# Side-chain changes in a minibinder against a DUF985 protein

The target was a DUF985 domain-containing protein from Gammaproteobacteria.

Target sequence: MTDSSRRRRGASLLAATLSAGAVTAAPSVDELVRELRLEAHVEGGYYRRTYAAEDQPRVETAAGERYSMSSIFYLLTRASPTGHFHRNRSDIVHYFHLGDPITYYLLHPDGRLETVVMGQDLAAGQRLQLTVPGGIWKASSLGEGALGYGLISEAVSPGFDYADMTLGEAAALARQFPEHAALVRRLTHSSEDGKSTQGGR

Starting binder sequence: SRAALEEALENAEQARHNYRLFRDQLELLEADGGPEAREQIRALYRQFGEMLHNLGLQIESVSPDGDPEAIAREIDAVIAELERQR

A model of the two together, with the target as the first chain:
């Protein structure tokens, strides 16, 4: 009869441990920003450069000399859920770390839209890594989930420089990708504000 | 040259677009109001200043102590001058 008392006590301790530890172990947005020393990013979300290849040979590009690679953390939140359309001359590999899934939208030079969901649900076809070659327009959005954020890293080669990045403008990008104009306008901020604030015209 | 003028105008229009995104992020940080918001705002201004520099614009008002609307006015003034030269 002492076994039922021990099993009930053991089950209670295990349930309490799983309930308290597992649920409260997930970091908050504020903890991530503080602990990872993230900065708000103009394109949306938060980031920090984590590495630049200062001790490796430099790479010569048409836009000047670059480190051979660099890397960042990048965080989307419910308050800032969109990485707006932009293009980089460099190749970028994205690595999903934790949080809610993130949807990436890639506009290829031939006009094709590629959509990839990054996240941990491999059975649902979510990916842990995504390579975006240079010259492809990329946007991202935070998907649904309980955490309200998604955290990734980006490895950039040649290393990141603002001279290599172009933020998408809604009218120009919609002209280039007319079959995806609605998506483009949704993921480029200025076009939505201009159209929706024109007195409903 | 005409080619250089058109490139300068394209860059100034891109700067105007980038300003709108900068304003959205600035408003989010100002609404947050936490003790770290000021440091985040300074970082945002530094990033935007670098973006403008890479577009070839010299905008004096890019400062966390200044009026962000002055930035928009300076960008618009650059565009207007380039249009007059065209």
């Amino acid at each position: 009869m002492t076994d039922s008392s021990r099993r009930r006590r053991g089950a209670s301790l295990l349930a309490a441990t799983l309930s308290a530890g597992a649920v409260t172990a997930a970091p908050s947005v504020d903890e991530l920003v503080r602990e990872l020393r993230l900065e708000a990013h103009v394109e949306g979300g938060y980031y920090r450069r984590t590495y630049a290849a200062e001790d490796q040979p430099r790479v010569e590009t048409a836009a000047g000399e670059r480190y051979s690679m660099s890397s960042i953390f990048y965080l989307l939140t419910r308050a800032s859920p969109t990485g707006h359309f932009h293009r980089n001359r460099s190749d970028i590999v994205h690595y999903f770390h934790l949080g809610d899934p993130i949807t990436y939208y890639l506009l290829h030079p031939d006009g094709r839209l590629e959509t990839v969901v990054m996240g941990q649900d491999l059975a649902a076809g979510q990916r842990l890594q995504l390579t975006v070659p240079g010259g492809i327009w990329k946007a991202s959005s935070l998907g649904e989930g309980a955490l309200g954020y998604g955290l990734i890293s980006e490895a950039v080669s040649p290393g990141f420089d603002y001279a290599d990045m172009t933020l998408g403008e809604a009218a120009a990008l919609a002209r280039q990708f007319p079959e995806h104009a609605a998506l483009v306008r949704r993921l480029t901020h200025s076009s939505e504000d201009g159209k929706s604030t024109q007195g409903g015209r | 040259s005409r080619a250089a003028l058109e490139e300068a105008l394209e860059n100034a229009e891109q700067a105007r677009h980038n300003y709108r995104l900068f304003r959205d992020q600035l408003e989010l940080l100002e609404a947050d109001g936490g003790p770290e918001a000021r440091e985040q705002i300074r970082a945002l201004y530094r990033q935007f200043g670098e973006m403008l520099h890479n577009l070839g614009l010299q905008i004096e008002s890019v400062s966390p102590d200044g009026d962000p609307e002055a930035i928009a006015r300076e960008i618009d003034a650059v565009i207007a001058e380039l249009e007059r030269q065209r």

All structures and outcomes described here came from computed predictions, not from measurements.

## Q14N

Bearing Q14N in helix 1, the binder was predicted to bind more strongly than the starting design. Glutamine had hydrogen-bonded to the backbone of target L167, whereas the shorter asparagine bonded to that of M165. Binder N54 and L55 also gained contacts with target D161 and A163, respectively. The shorter amide may have let both helices settle against this stretch of the target. The variant became the running best.

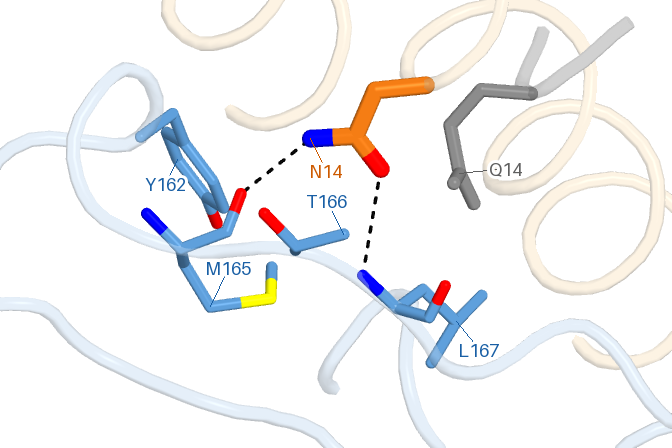
Q14N, with the old side chain in gray, the new one in orange, and target Y162, M165, T166 and L167 in blue. Throughout, dashed lines are the polar contacts of just the one model drawn; the discussion ignores those that don't recur across predictions.

## M51Y

Consider M51Y in helix 2, which greatly worsened predicted binding. Methionine had rested against target V42 and Y162, but with tyrosine the binder could not be placed reliably. A rigid ring with a polar tip probably fitted poorly where a flexible, nonpolar chain had lain. Methionine was retained.

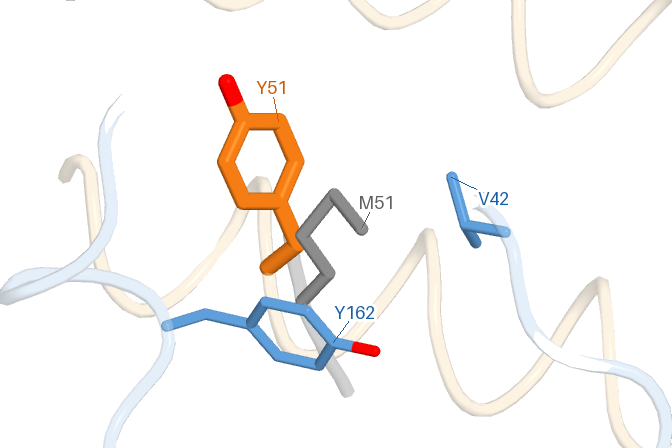
M51Y beside target V42 and Y162.

## F48Q

With F48Q adopted in helix 2, the target was expected to be held more weakly. Phenylalanine had packed against target V42, while glutamine found no lasting partner. The binder shifted, gaining some contacts but losing those of its H17 with target E169 and its L21 with target E43 and H189. The nonpolar ring seemed to help set the binder's orientation, and it was kept.

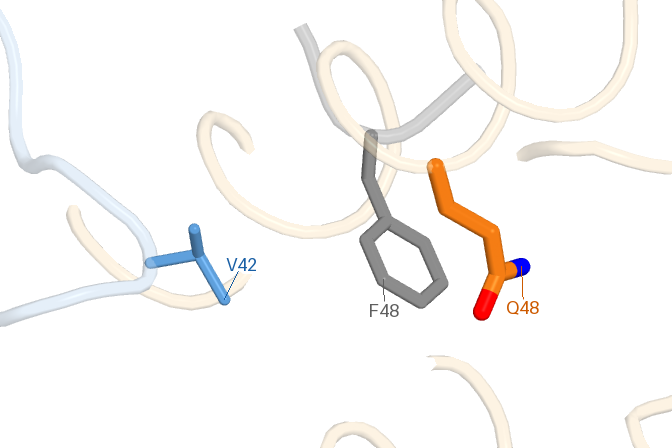
F48Q beside target V42.

## R46N

R46N, in helix 2, likely made the binder looser than the running best, according to the prediction. Arginine had formed a salt bridge with target E39, which the short, neutral asparagine could not replace. The binder moved, and although new contacts formed early in helix 1, its L21 and D24 lost hold of target H189. The charge pair may therefore have anchored more than its own neighborhood. Arginine stayed.

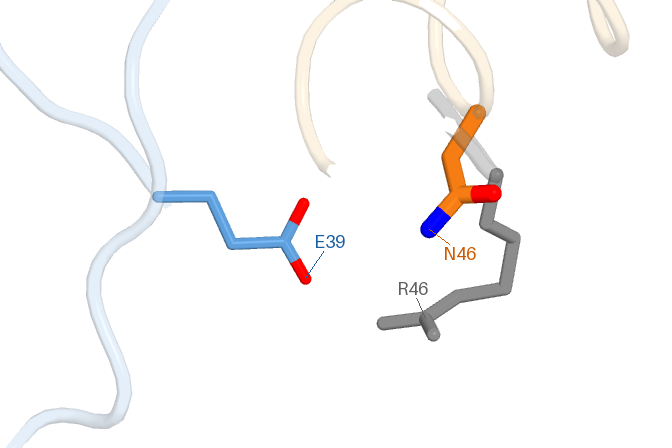
R46N beside target E39.

## Q40K

Carrying Q40K in helix 2, the binder was predicted to bind far less strongly. Glutamine had hydrogen-bonded to the backbone of target L38 and A40 and leaned on E39. The lysine variant gave no dependable bound arrangement. An amide can both donate and accept hydrogen bonds, whereas lysine only donates, which may have made it a poor partner for this backbone. The change was dropped.

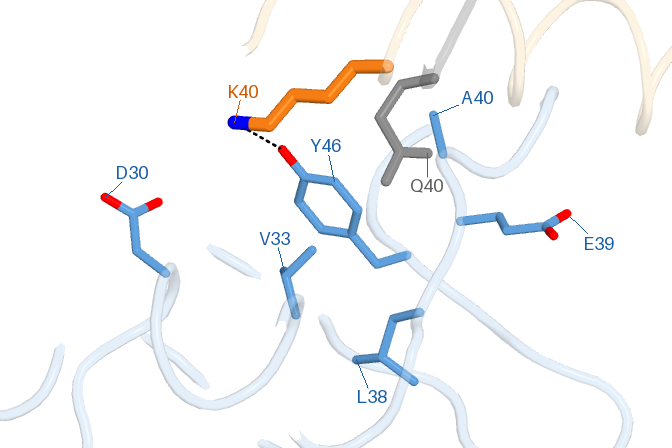
Q40K among target residues including L38, E39, A40 and Y46.

## N54A

Consider N54A in helix 2, which improved computed binding. Asparagine had hydrogen-bonded to target D161 and touched both D161 and Y162. Alanine kept only the Y162 contact, while binder L21 gained one with target H84. A polar group must shed water to enter an interface, and this hydrogen bond may not have repaid that cost. Alanine also favors a helix more than asparagine does. N54A joined Q14N in the running best.

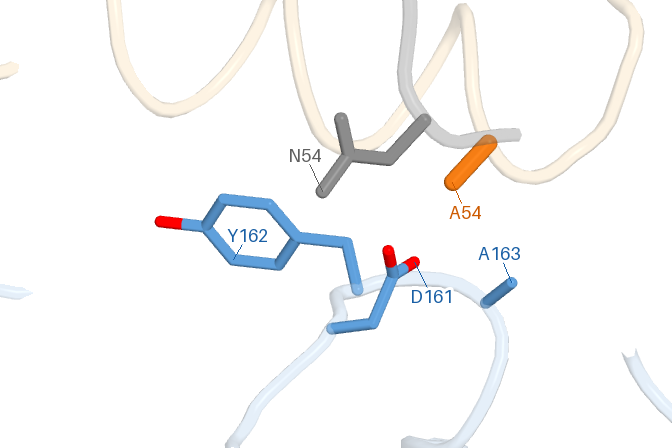
N54A beside target D161, Y162 and A163.

## F22Y

Once F22Y was introduced in helix 1, the modelled hold on the target was much weaker. Phenylalanine had only grazed target V42, yet tyrosine left the binder without a trustworthy position. So slight a contact did not explain the loss, although the added hydroxyl might have been hard to bury. Phenylalanine remained.

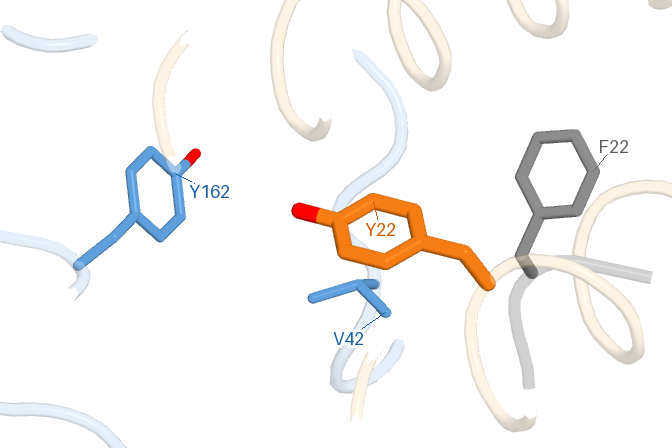
F22Y near target V42 and Y162.

## L21I

L21I, in helix 1, gave a far looser predicted binder than the running best. Leucine had lain against target H84 and L167. Isoleucine kept L167 but exchanged H84 for E43 and H189. Because the two side chains are isomers, shape was the likely cause: isoleucine branches nearer the backbone and may have filled the space by target H84 poorly. Leucine was kept.

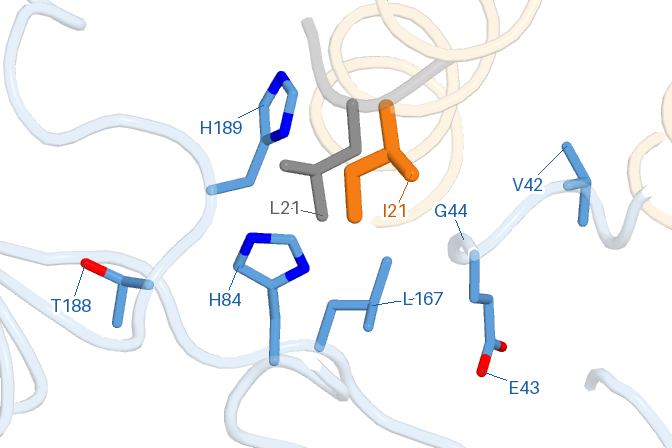
L21I among target residues including E43, H84, L167 and H189.

## Q25Y

Bearing Q25Y in helix 1, the binder was computed to bind much less strongly. Glutamine had sat against target G44 and hydrogen-bonded to the backbone of H41 and G45. Tyrosine instead met target V42 and H189, and the binder shifted, separating its L21 from target H84 and its L29 from target A40. New backbone bonds from binder H17 and N18 apparently could not compensate. The change was set aside.

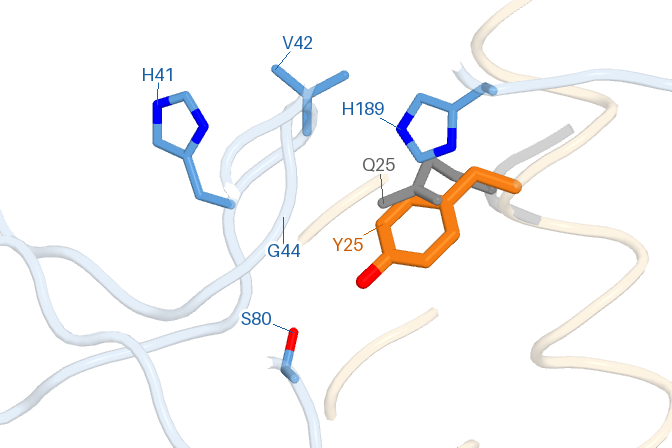
Q25Y, with the old binder laid onto the new pose, near target H41, V42, G44, S80 and H189.

## H17Y

Consider H17Y in helix 1, which left predicted binding about the same. Histidine had contacted target L167, G168 and E169, bonding to the G168 backbone. Tyrosine touched target L167 and H189 and bonded to the H189 backbone. One polar ring thus seemed to stand in for another by trading hydrogen-bond partners. The running best was unchanged.

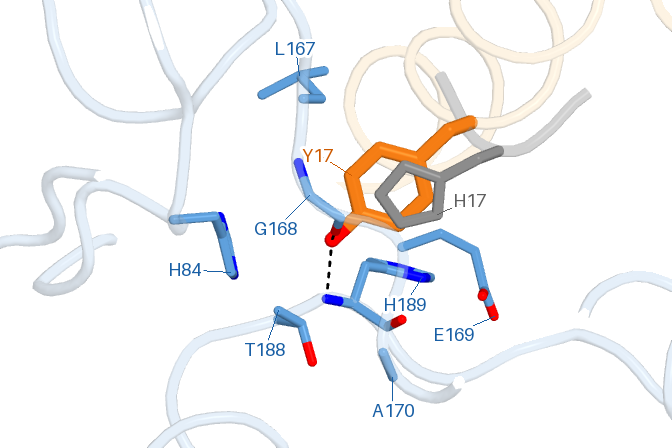
H17Y among target residues including L167, G168, E169 and H189.

## L44H

With L44H in helix 2, the target was predicted to be held more weakly. Both side chains touched target V42, but the binder moved. Helix 1 gained hydrogen bonds to target M165, T166 and L167 while losing packing, including that of binder L21 against target H84. A polar ring was probably a poorer neighbor for valine than leucine had been. Leucine stayed.

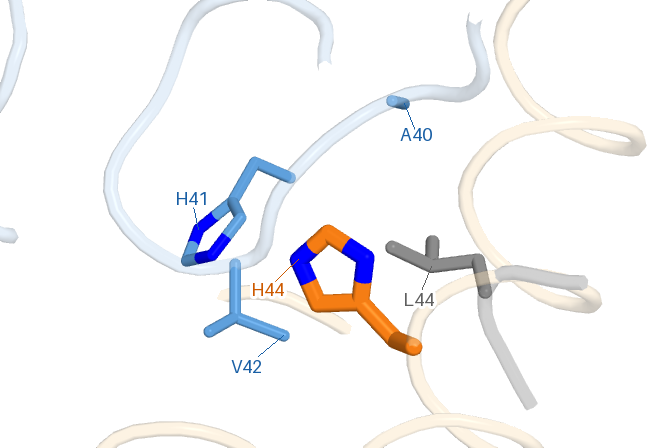
L44H beside target A40, H41 and V42.

## N18M

N18M, in helix 1, likely made the binder tighter than the running best, as modelled. Asparagine had touched only target L167, whereas methionine also reached E43 and M165. Binder Q25 gained a contact with target A40, although binder M51 and A54 lost their packing against target V42 and Y162, respectively. The longer, nonpolar chain plausibly suited the hydrophobic surface of target M165 and L167. The change was carried forward.

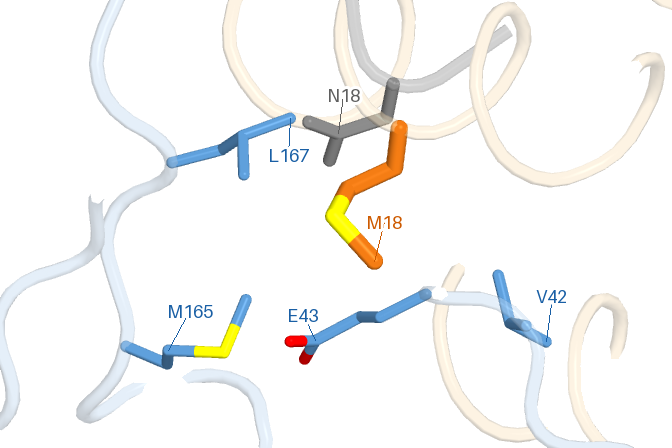
N18M beside target V42, E43, M165 and L167.

## H17R

Carrying H17R, the binder was predicted to bind more strongly. In the running best, which now included N18M, this helix 1 histidine touched only target E169. Arginine kept that contact, packed against target L167 and hydrogen-bonded to its backbone. This longer reach apparently outweighed contacts lost between binder Q25 and target A40 and between binder Q47 and target V42. A positive charge near target E169 may have helped, though no salt bridge appeared. H17R entered the running best.

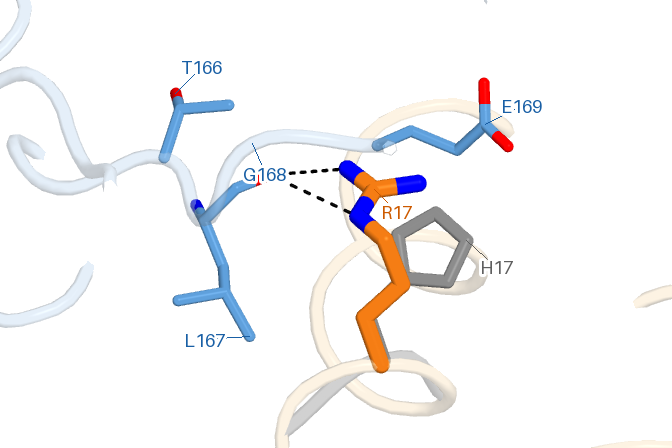
H17R beside target T166, L167, G168 and E169.

## R20D

Consider R20D in helix 1, which had little effect on computed binding. Arginine had rested on target H189 and formed a salt bridge with D193. Aspartate kept only the H189 contact. That even a charge reversal was tolerated suggested the bridge to this loop contributed little. Arginine was left in place.

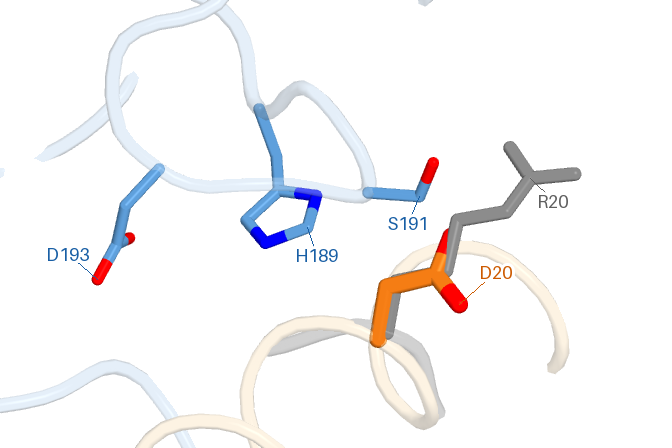
R20D beside target H189, S191 and D193.

## A54Y

With A54Y placed in helix 2, the expected hold on the target weakened. Alanine had only brushed target D161, Y162 and A163. Tyrosine packed against Y162, but binder L29 lost its contact with target A40. Since alanine had also outperformed asparagine, the position appeared to suit a small side chain. Alanine was retained.

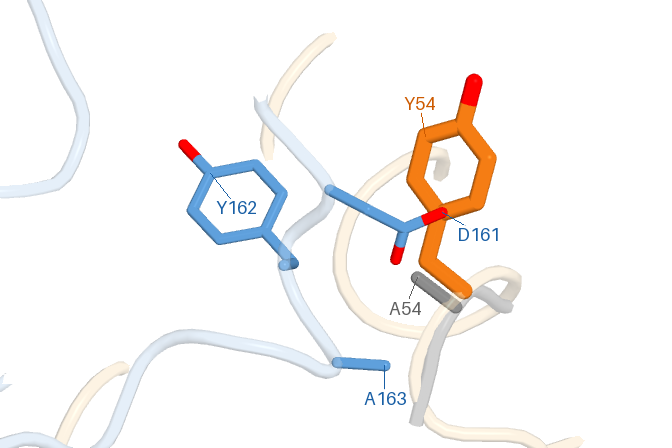
A54Y beside target D161, Y162 and A163.

## R20Y

R20Y made the binder, by prediction, neither appreciably tighter nor looser than the running best. Tyrosine gave up the salt bridge to target D193, kept the contact with H189 and added one with S191. Positive, negative and aromatic side chains had now fared alike, implying that this helix 1 position was permissive. The change was not taken up.

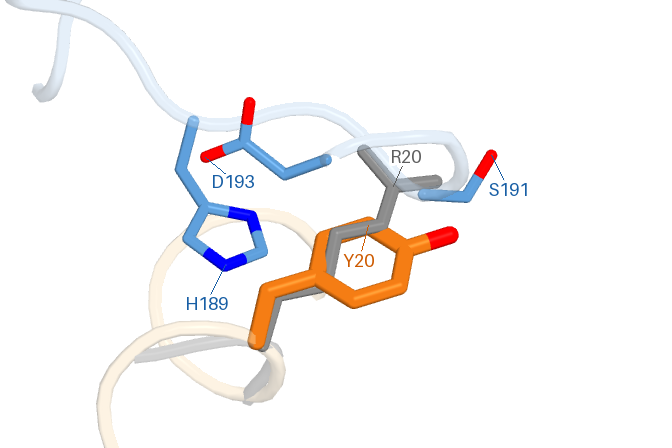
R20Y beside target H189, S191 and D193.

## Q47N

Bearing Q47N in helix 2, the binder bound with roughly unchanged predicted strength. Glutamine had hydrogen-bonded to the backbone of target A40 and V42 and touched target Y47. Asparagine kept the A40 bond and Y47 contact, and replaced the V42 bond with bonds to target E39 and Y47. Elsewhere, binder Q40 met target Y46 while binder L29 left target A40. Gains and losses seemed to cancel, and glutamine stayed.

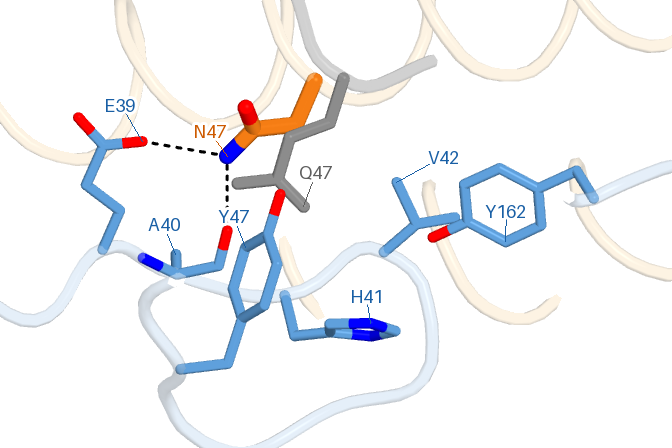
Q47N among target residues including E39, A40, V42 and Y47.

## R17F

Consider R17F in helix 1, which sharply worsened predicted binding. Phenylalanine lay against target L167, G168 and H189, but lacked arginine's bond to the L167 backbone and its contact with E169. Among other rearrangements, binder N14 parted from target T166 and binder L21 from target H84. Histidine, tyrosine and arginine side chains can all donate a hydrogen bond, so the missing polar group was a likelier cause than the ring itself. Arginine was kept.

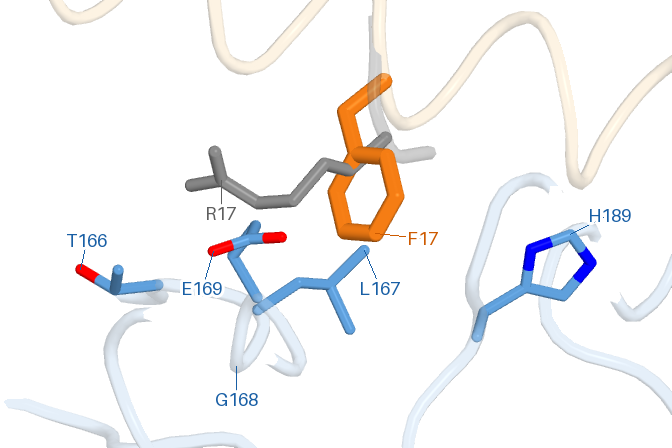
R17F beside target T166, L167, G168, E169 and H189.

## Q14N + H17R + N18M + N54A

The best design overall combined these four changes. Its interface was modelled with confidence, and it was predicted to bind far better than the starting design.

Final binder sequence: SRAALEEALENAENARRMYRLFRDQLELLEADGGPEAREQIRALYRQFGEMLHALGLQIESVSPDGDPEAIAREIDAVIAELERQR

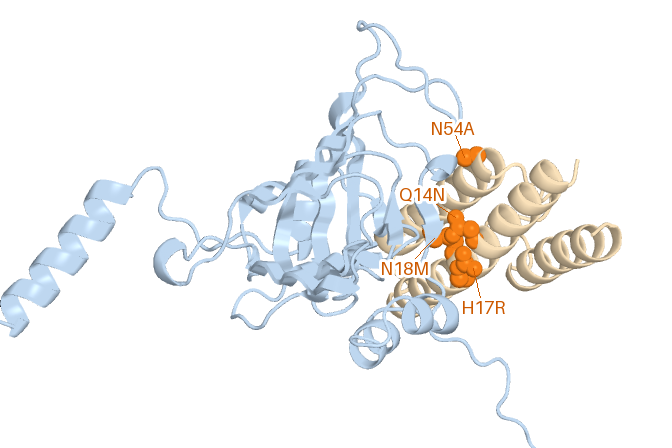
The whole final complex, with the target in pale blue, the binder in pale orange, and side chains that differ from the start as orange spheres.

## What the predictions favored

Along target L38 to G45, the predictions favored amides that bonded to backbone, supplied by binder Q25 and Q40 and by either glutamine or asparagine at position 47. They also favored binder R46 opposite target E39, and nonpolar binder F22, L44, F48 and M51 around target V42 and Y162.

Along target M165 to E169, they favored a short amide at binder position 14, a long hydrogen-bond donor at 17 and a flexible, nonpolar chain at 18. Leucine at binder position 21 spanned target H84 and L167, and alanine served best at binder position 54, near target D161 to A163. Binder position 20 accepted every side chain tried, so its salt bridge seemed dispensable in a way that the one at 46 was not.

The predictions argued against tyrosine at binder positions 22, 25, 51 and 54, polar replacements at 44 and 48, lysine at 40, asparagine at 46, isoleucine at 21 and a wholly nonpolar ring at 17.